# Fitting an antibody to a helical face of a UPF0237 protein

How does an antibody grip a surface where small hydrophobic side chains sit among amides and charges? It has to cover the nonpolar patches while giving partners to the polar groups it takes out of water. That is the problem posed by our target, the UPF0237 protein HMPREF1862_00231 from Varibaculum. Every structure here, and every conclusion about binding, is computed rather than measured.

The target sequence: MKKPGSRNREIAGKERKLKHVKAIMTVTGIDHTGIIAAVSQALAQNQVNITNVSQTLMDEYFTMIMQLEFDENQIGLAQVQVAMAPVEEAERLVIKVQAEELFNAMHKL

The starting antibody Fv: VH: EVKLLESGPGLVAPSESLSITCTISGFSLTNYWVSWIRQPPGKGLEWLGVIASTGAKQFNSLFKSRLSITRDNSKSQVFLEMDSLQTDDTAMYYCAKLINGGEIDYWGQGTSVTVSS VL: EIVMTQSPKFMSTSIGDRVNITCKATQNIEDYLTWYQQKPGQSPQALIFLASDRATGVPARFTGSGSGTDFTLTINNVKSEDLADYFCLQSNDLPYTFGSGTKLEIK

Predicted complex (target, then binder):
């Protein structure tokens, strides 16, 4: 049975080995009930796995950093960002997704 | 066979609204994403926005305040609407299919829109 | 947003020549770079996905290379049917952004 993502490999004319992309997602906003549930649901709907979570609440400020893993043949980095747009709007959050390697490079001194 | 076909008004008066329909075949809107792109005469391509297979949307911030992207999955159609057109919105407008992974693989033939009084 | 600087803007070449077209990104886009060919009067068609993976049916004389910020499309043994506009697209970050294009003319 042909999966939705199999055309990517055929169109490229080359079978691409499965690659799990690692990404860092930051979530910030004013704390309220349901933030984690909304973010996690959107990620799950897009087959994005959460491999680690660190969440801090400072007064009314919510901050969360998540490590994500996904198959780039099913969804791309920019597509994960689009998948979060409804959550950003509904929950009044700022959500940014970056490749883990790029995130690490930007924060090295 | 994957096909996308844009249908638009051709000529629009300034300050009016634009509506373009993208009719697709050979794939399902519930499985693949569709983007809108335009090209003003003699200028580069501009990405306008995208609608995901789930219905999630994202727009280029330059156009966000006046764009709407919607779809009808049962009719295999995606719709672009843009308000408050000015002469610099004159362009060829394309809809395009994304492959999983987010790259654009198939483009429609484009529809020309001229904004002129 | 990520700016894609494409060069050259125009290229006039002879059949059998080798042509290099470059795109440079203002930020690391890993390999999220696609090359397109647009022949006169036609819609764009994908040549190379993910910087180096040829699309189905694209001749081997088209090759893509590079990663990070610097990318090159190479056309070996140019043929008359290669008369077209060529441009890149980055799909790493929103908004998607395009190179300004290269018009290839055949002498």
């Amino acid at each position: 049975m042909k999966k939705p993502g199999s055309r990517n490999r055929e169109i490229a004319g080359k079978e691409r080995k499965l690659k799990h992309v690692k990404a860092i997602m930051t979530v910030t906003g004013i704390d309220h009930t349901g933030i984690i549930a909304a973010v996690s649901q959107a990620l799950a709907q897009n087959q994005v796995n959460i491999t680690n979570v660190s969440q801090t609440l400072m007064d009314e400020y919510f901050t969360m950093i998540m490590q994500l893993e996904f198959d780039e043949n099913q969804i791309g980095l920019a597509q994960v960002q689009v998948a979060m747009a409804p959550v950003e709007e509904a929950e009044r959050l700022v959500i940014k997704v970056q490749a883990e390697e790029l995130f690490n490079a930007m924060h090295k001194l | 066979e994957v096909k996308l076909l844009e249908s638009g008004p051709g000529l629009v008066a300034p300050s009016e609204s634009l509506s373009i329909t993208c009719t697709i075949s050979g794939f399902s809107l519930t499985n693949y994403w569709v983007s809108w792109i335009r090209q003003p005469p003699g200028k580069g391509l501009e990405w306008l926005g995208v609608i995901a297979s789930t219905g999630a949307k994202q727009f280029n911030s330059l156009f966000k305040s006046r764009l709407s992207i919607t779809r009808d999955n049962s009719k295999s159609q995606v719709f672009l609407e843009m308000d408050s057109l000015q002469t610099d919105d004159t362009a060829m407008y394309y809809c395009a299919k994304l492959i999983n992974g987010g790259e654009i693989d198939y483009w429609g033939q484009g529809t020309s829109v001229t904004v002129s009084s | 947003e990520i700016v894609m600087t494409q060069s050259p803007k125009f290229m006039s070449t002879s059949i059998g020549d080798r042509v290099n077209i470059t795109c440079k990104a203002t930020q690391n886009i890993e390999d999220y770079l696609t090359w397109y060919q647009q022949k006169p009067g036609q819609s764009p068609q994908a040549l190379i996905f993910l910087a180096s993976d040829r699309a189905t049916g694209v001749p081997a004389r088209f090759t893509g290379s590079g990663s990070g910020t610097d990318f090159t499309l190479t056309i070996n043994n140019v043929k008359s049917e290669d008369l077209a506009d060529y441009f890149c697209l980055q799909s790493n970050d929103l908004p998607y952004t395009f190179g300004s294009g290269t018009k290839l003319e055949i002498k």

Numbering runs sequentially along each chain, not by an antibody scheme. I call antibody residues heavy or light; all others belong to the target.

At the outset, heavy W33 lies against Q79 and V82, the CDR-H3 backbone hydrogen-bonds to Q79, and light L94 covers A78, Q81 and V82. Each variant is built from, and compared with, the best design so far, which I call the reference.

## 1. Heavy G101K, light L50M

We begin with heavy G101K and light L50M, and predicted affinity decreases. In CDR-H3, lysine trades glycine's backbone hydrogen bond to Q79 for a salt bridge with E72, but also approaches the positive K19. The methionine only grazes R16, and the antibody shifts. The salt bridge apparently fails to repay these changes.

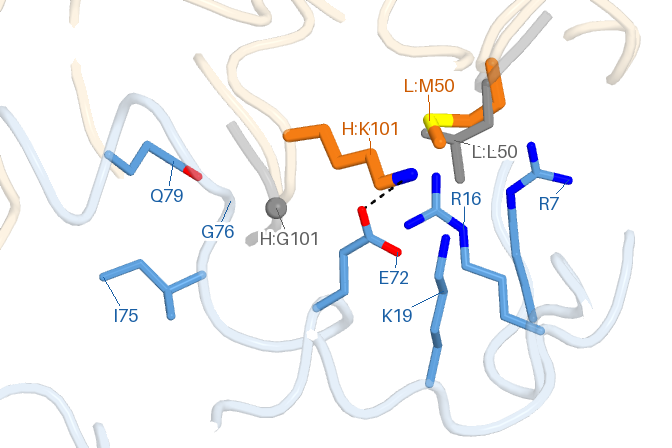
Heavy G101K and light L50M near R16, K19, E72 and Q79, with old side chains gray, new ones orange and target residues blue. In every panel, a dashed line is a polar contact in that particular model; the description keeps to bonds found in a majority of the models.

## 2. Light A55S, light N92F

Light A55S with light N92F is predicted to strengthen binding. The CDR-L3 asparagine merely brushes L77 and A78, whereas phenylalanine settles against L77, A99 and L102. Light 55 makes no lasting contact either way, so covering this hydrophobic patch is the likelier explanation, though the two are not separated. We keep both mutations.

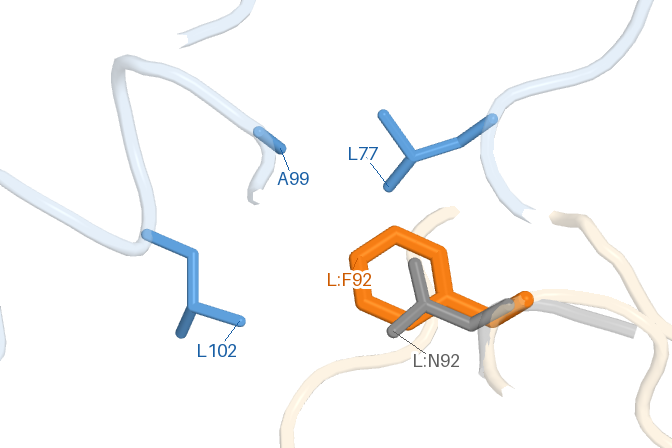
Light N92F beside target L77, A99 and L102.

## 3. Heavy L98E, light E30L, light S91H

With heavy L98E, light E30L and light S91H, predicted binding is improved. Heavy 98 goes from skimming Q79 to hydrogen-bonding with it. Light 30, previously just touching A99, now rests on L102, while light 91 stays at the edge of A78. The heavy I99 backbone also bonds to Q79, and light Y96 meets A78. Plausibly, polar and nonpolar groups are now better matched. All three mutations enter the reference.

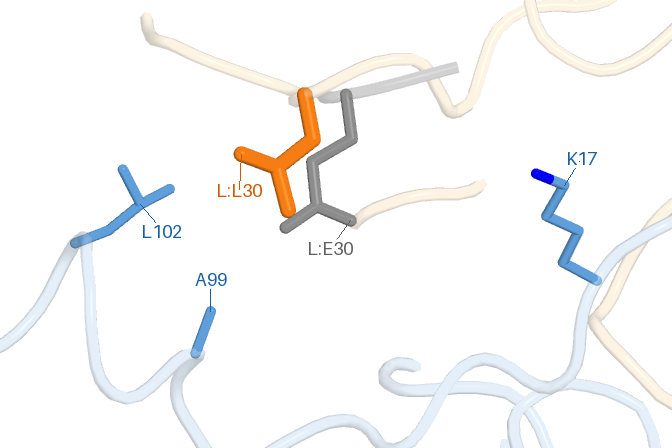
Light E30L with target K17, A99 and L102.

## 4. Heavy I99F, heavy Y106H, light T56I

Heavy I99F, heavy Y106H and light T56I are together disfavored by the calculation. Heavy 99 keeps its backbone bond to Q79, heavy 106 stays off the target, and light I56 grazes E10. Heavy N100 gains a backbone bond to I75, while light Y32 loses its packing against E72. No clear cause emerges.

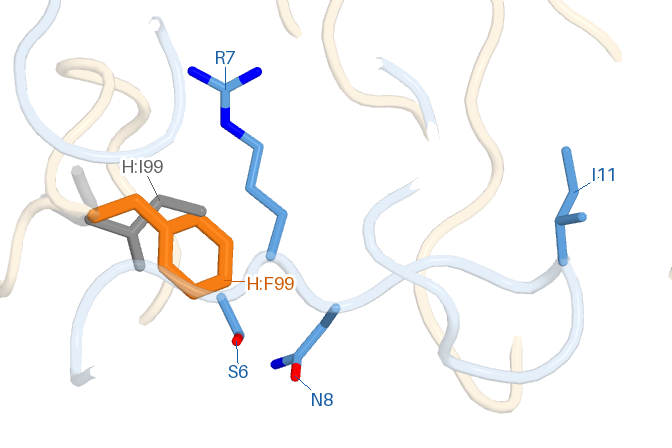
Heavy I99F near target S6, R7, N8 and I11.

## 5. Heavy G101E, heavy Y106R, light F92L

Next come heavy G101E, heavy Y106R and light F92L, and the modelled interaction gets weaker. The glutamate preserves the backbone bond to Q79 but presses against G76 and the similarly charged E72. Leucine holds L77 while giving up A99 and L102, and the arginine finds no partner. Repulsion and lost coverage could both contribute.

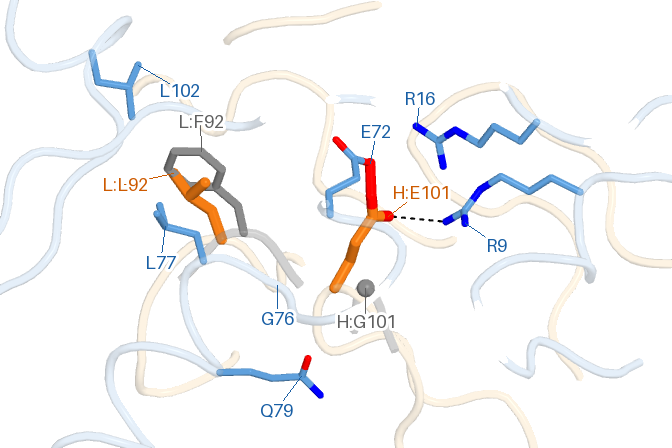
Heavy G101E and light F92L among target E72, G76, L77, Q79 and L102.

## 6. Heavy D105E, heavy Y106L, light Y96K

Predicted binding is reduced by heavy D105E, heavy Y106L and light Y96K. Neither heavy position engages the target, before or after. In CDR-L3, lysine abandons tyrosine's contact with A78; light L94 also leaves V82, and heavy G101 loses its bond to Q79. A charge seems a poor substitute for a ring beside this nonpolar surface.

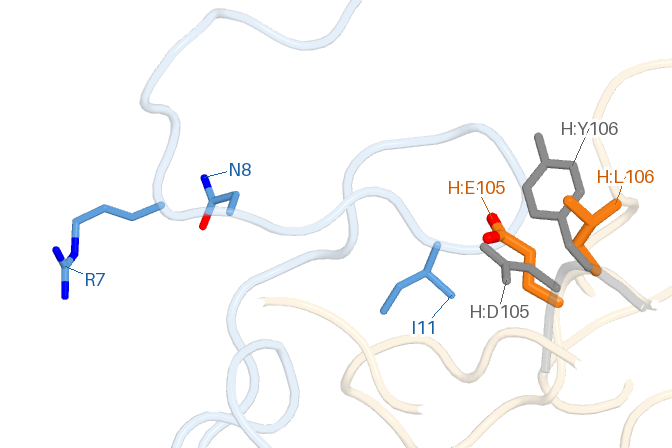
Heavy D105E and Y106L with target R7, N8 and I11.

## 7. Heavy E98D, light T56L

With heavy E98D and light T56L, predicted affinity decreases sharply. In the reference, heavy E98 bonds to Q79 and light T56 has no regular partner. The variant cannot be placed reliably on the target. Aspartate may be too short to reach Q79, but we have no new contacts to check.

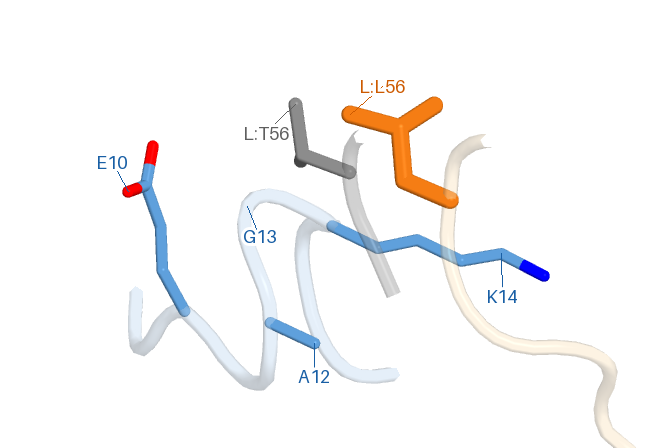
Light T56L near target E10, A12, G13 and K14.

## 8. Heavy T54F, light D93N

Heavy T54F and light D93N leave predicted binding essentially unchanged. In CDR-H2, phenylalanine lies against N46 and A83, where threonine only skims N46. Light 93 still just touches A78. Extra contact, then, need not bring a predicted gain, and the reference stands.

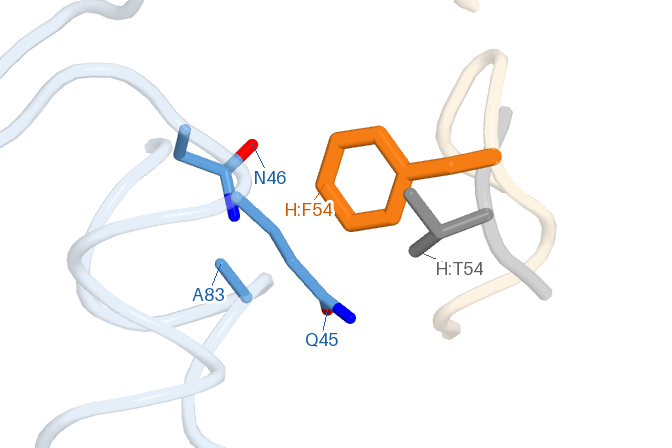
Heavy T54F beside target Q45, N46 and A83.

## 9. Heavy G101R, light R54L, light Y96K

The calculation strongly disfavors heavy G101R with light R54L and light Y96K. The new arginine pairs with E72, but sits near the positive R16 and K19 and loses the backbone bond to Q79. Light 54 switches its backbone bond from K14 to A12. Meanwhile light 96 releases A78, heavy E98 releases Q79, and light L94 releases Q81 and V82. That loosened hold on the helix probably explains the result.

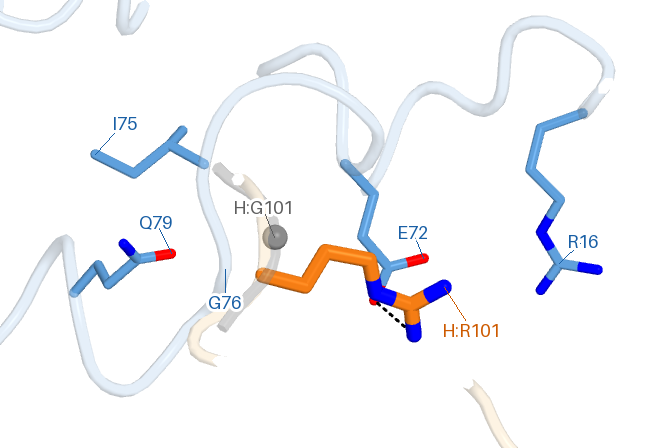
Heavy G101R among target R16, E72, G76 and Q79.

## 10. Light D31N, light L94F, light Y96V

Light D31N, L94F and Y96V are predicted to weaken binding greatly. No trustworthy arrangement emerges, so we reason from the old contacts. The first mutation removes the charge that pairs with K19; the others reshape the surface facing A78, Q81 and V82. Hydrophobicity alone may be insufficient there, but we cannot apportion the blame.

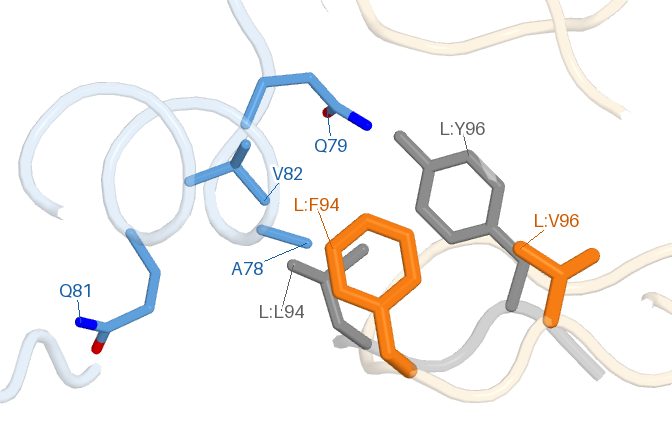
Light L94F and Y96V with target A78, Q79, Q81 and V82.

## 11. Heavy I99V, heavy G101A, light L94Q

Now take heavy I99V, heavy G101A and light L94Q: the modelled interaction gets much weaker, and the antibody's placement is uncertain. Both heavy positions bond to Q79 through their backbones in the reference, and the mutations might distort that loop. Glutamine also puts a polar group where leucine covers A78 and V82.

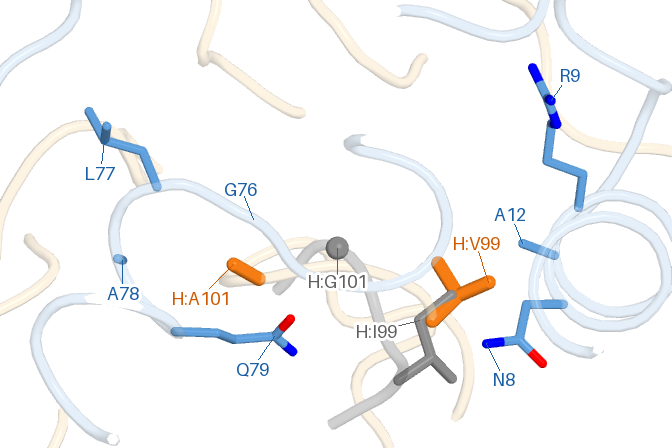
Heavy G101A and I99V near target N8, G76, A78 and Q79.

## 12. Heavy I99Y, light Y32S

For heavy I99Y with light Y32S, predicted affinity decreases. The new tyrosine keeps the backbone bond to Q79, leans on R16 and bonds to the R9 backbone. In CDR-L1, however, serine hardly reaches E72, which the old tyrosine both covers and hydrogen-bonds. That loss may outweigh the gains.

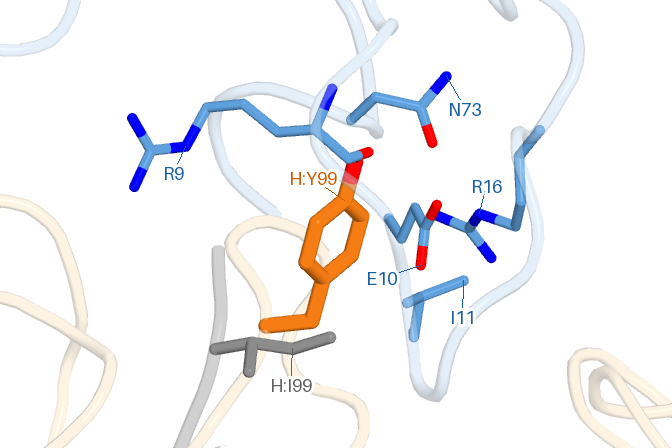
Heavy I99Y among target R9, I11, R16 and N73.

## 13. Heavy W33F, heavy I99M, light Y32K

Heavy W33F, heavy I99M and light Y32K are favored by the calculation. The smaller CDR-H1 ring still covers Q79 and V82, and methionine adds contact with N8 while retaining the backbone bond to Q79. Lysine replaces tyrosine's hydrogen bond to E72 with a salt bridge, despite nearby K19. Heavy G101 loses its Q79 bond, but heavy N100 bonds backbone to backbone with I75 and G76. Charge pairing and loop adjustment may both help. All three mutations carry forward.

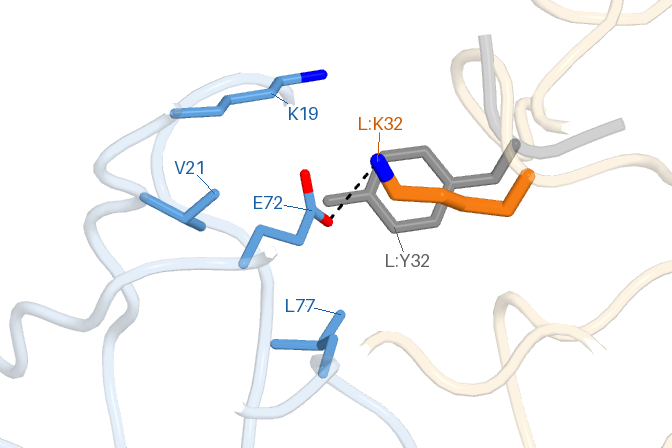
Light Y32K with target K19, V21, E72 and L77.

## 14. Heavy E98L, light S55A, light F92V

Combine heavy E98L, light S55A and light F92V, and predicted binding is reduced. Q79 loses its bonds to heavy 98 and the heavy M99 backbone. Valine only brushes the patch that phenylalanine covers, and light 55 remains unengaged. Either the polar or the hydrophobic loss could be responsible.

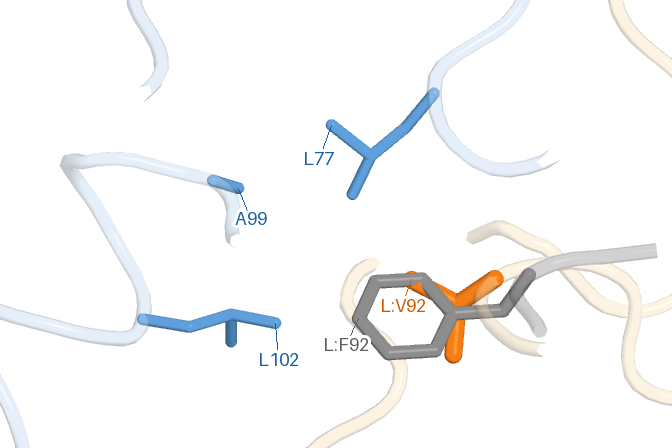
Light F92V beside target L77, A99 and L102.

## 15. Heavy Y32F, heavy Q58Y, light F92D

With heavy Y32F, heavy Q58Y and light F92D, predicted affinity is about the same. Heavy 32 stays off the target, and heavy 58 still meets V82. Aspartate gives up most of the hydrophobic contact, and heavy G102 loses its bond to Q79. The contacts do not explain this tolerance: perhaps the new tyrosine compensates, or the ring at light 92 is dispensable. We keep the reference.

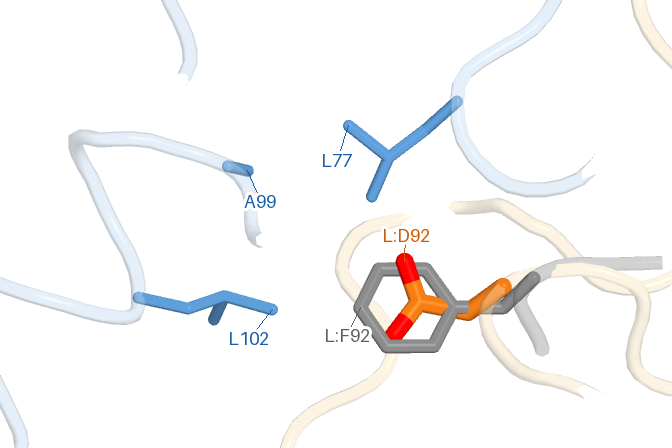
Light F92D facing target L77, A99 and L102.

## 16. Light D53R, light F92L

Light D53R and light F92L leave the modelled interaction about as strong as before. Light 53 has no persistent partner with either charge. Leucine loses A99 but retains L77 and L102, and heavy A56 gains V82. A smaller hydrophobe seems adequate here, though neither mutation is adopted.

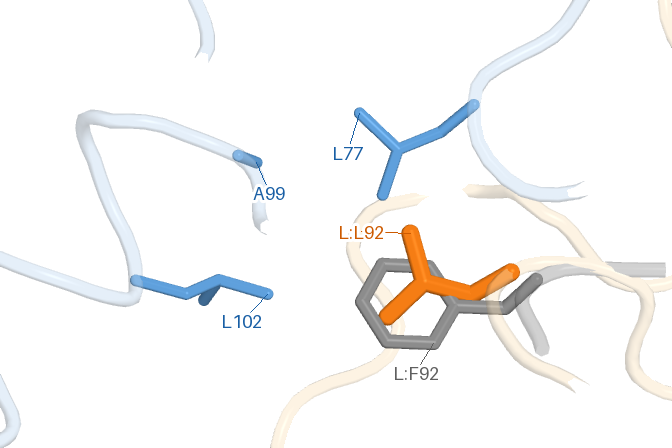
Light F92L next to target L77, A99 and L102.

## What this target asks of a binder

The best design is variant 13, whose predicted binding is greatly improved over the start. It carries heavy W33F, L98E and I99M, and light E30L, Y32K, A55S, S91H and N92F.

Its sequence: VH: EVKLLESGPGLVAPSESLSITCTISGFSLTNYFVSWIRQPPGKGLEWLGVIASTGAKQFNSLFKSRLSITRDNSKSQVFLEMDSLQTDDTAMYYCAKEMNGGEIDYWGQGTSVTVSS VL: EIVMTQSPKFMSTSIGDRVNITCKATQNILDKLTWYQQKPGQSPQALIFLASDRSTGVPARFTGSGSGTDFTLTINNVKSEDLADYFCLQHFDLPYTFGSGTKLEIK

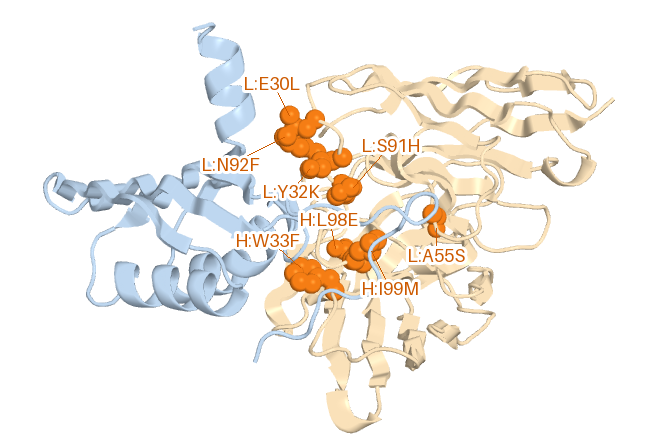
The final complex, with the target pale blue, the antibody pale orange and side chains that differ from the start as orange spheres.

Because mutations come in groups, the lessons for single positions are inferences. The predictions favor a close fit around A78, Q79 and V82: an aromatic ring at heavy 33, leucine at light 94 and tyrosine at light 96, with glutamate at heavy 98 and the CDR-H3 backbone hydrogen-bonding to Q79. On one flank, they favor leucine at light 30 against L102 and, less strictly, a sizeable hydrophobe at light 92. On the other, they favor complementary charges, light D31 for K19 and light K32 for E72.

They disfavor every variant that replaces heavy G101, heavy E98, light L94 or light Y96. So preserve that center, reach E72 from CDR-L1 instead of heavy 101, and avoid trading contacts on the helix for new ones at its margins.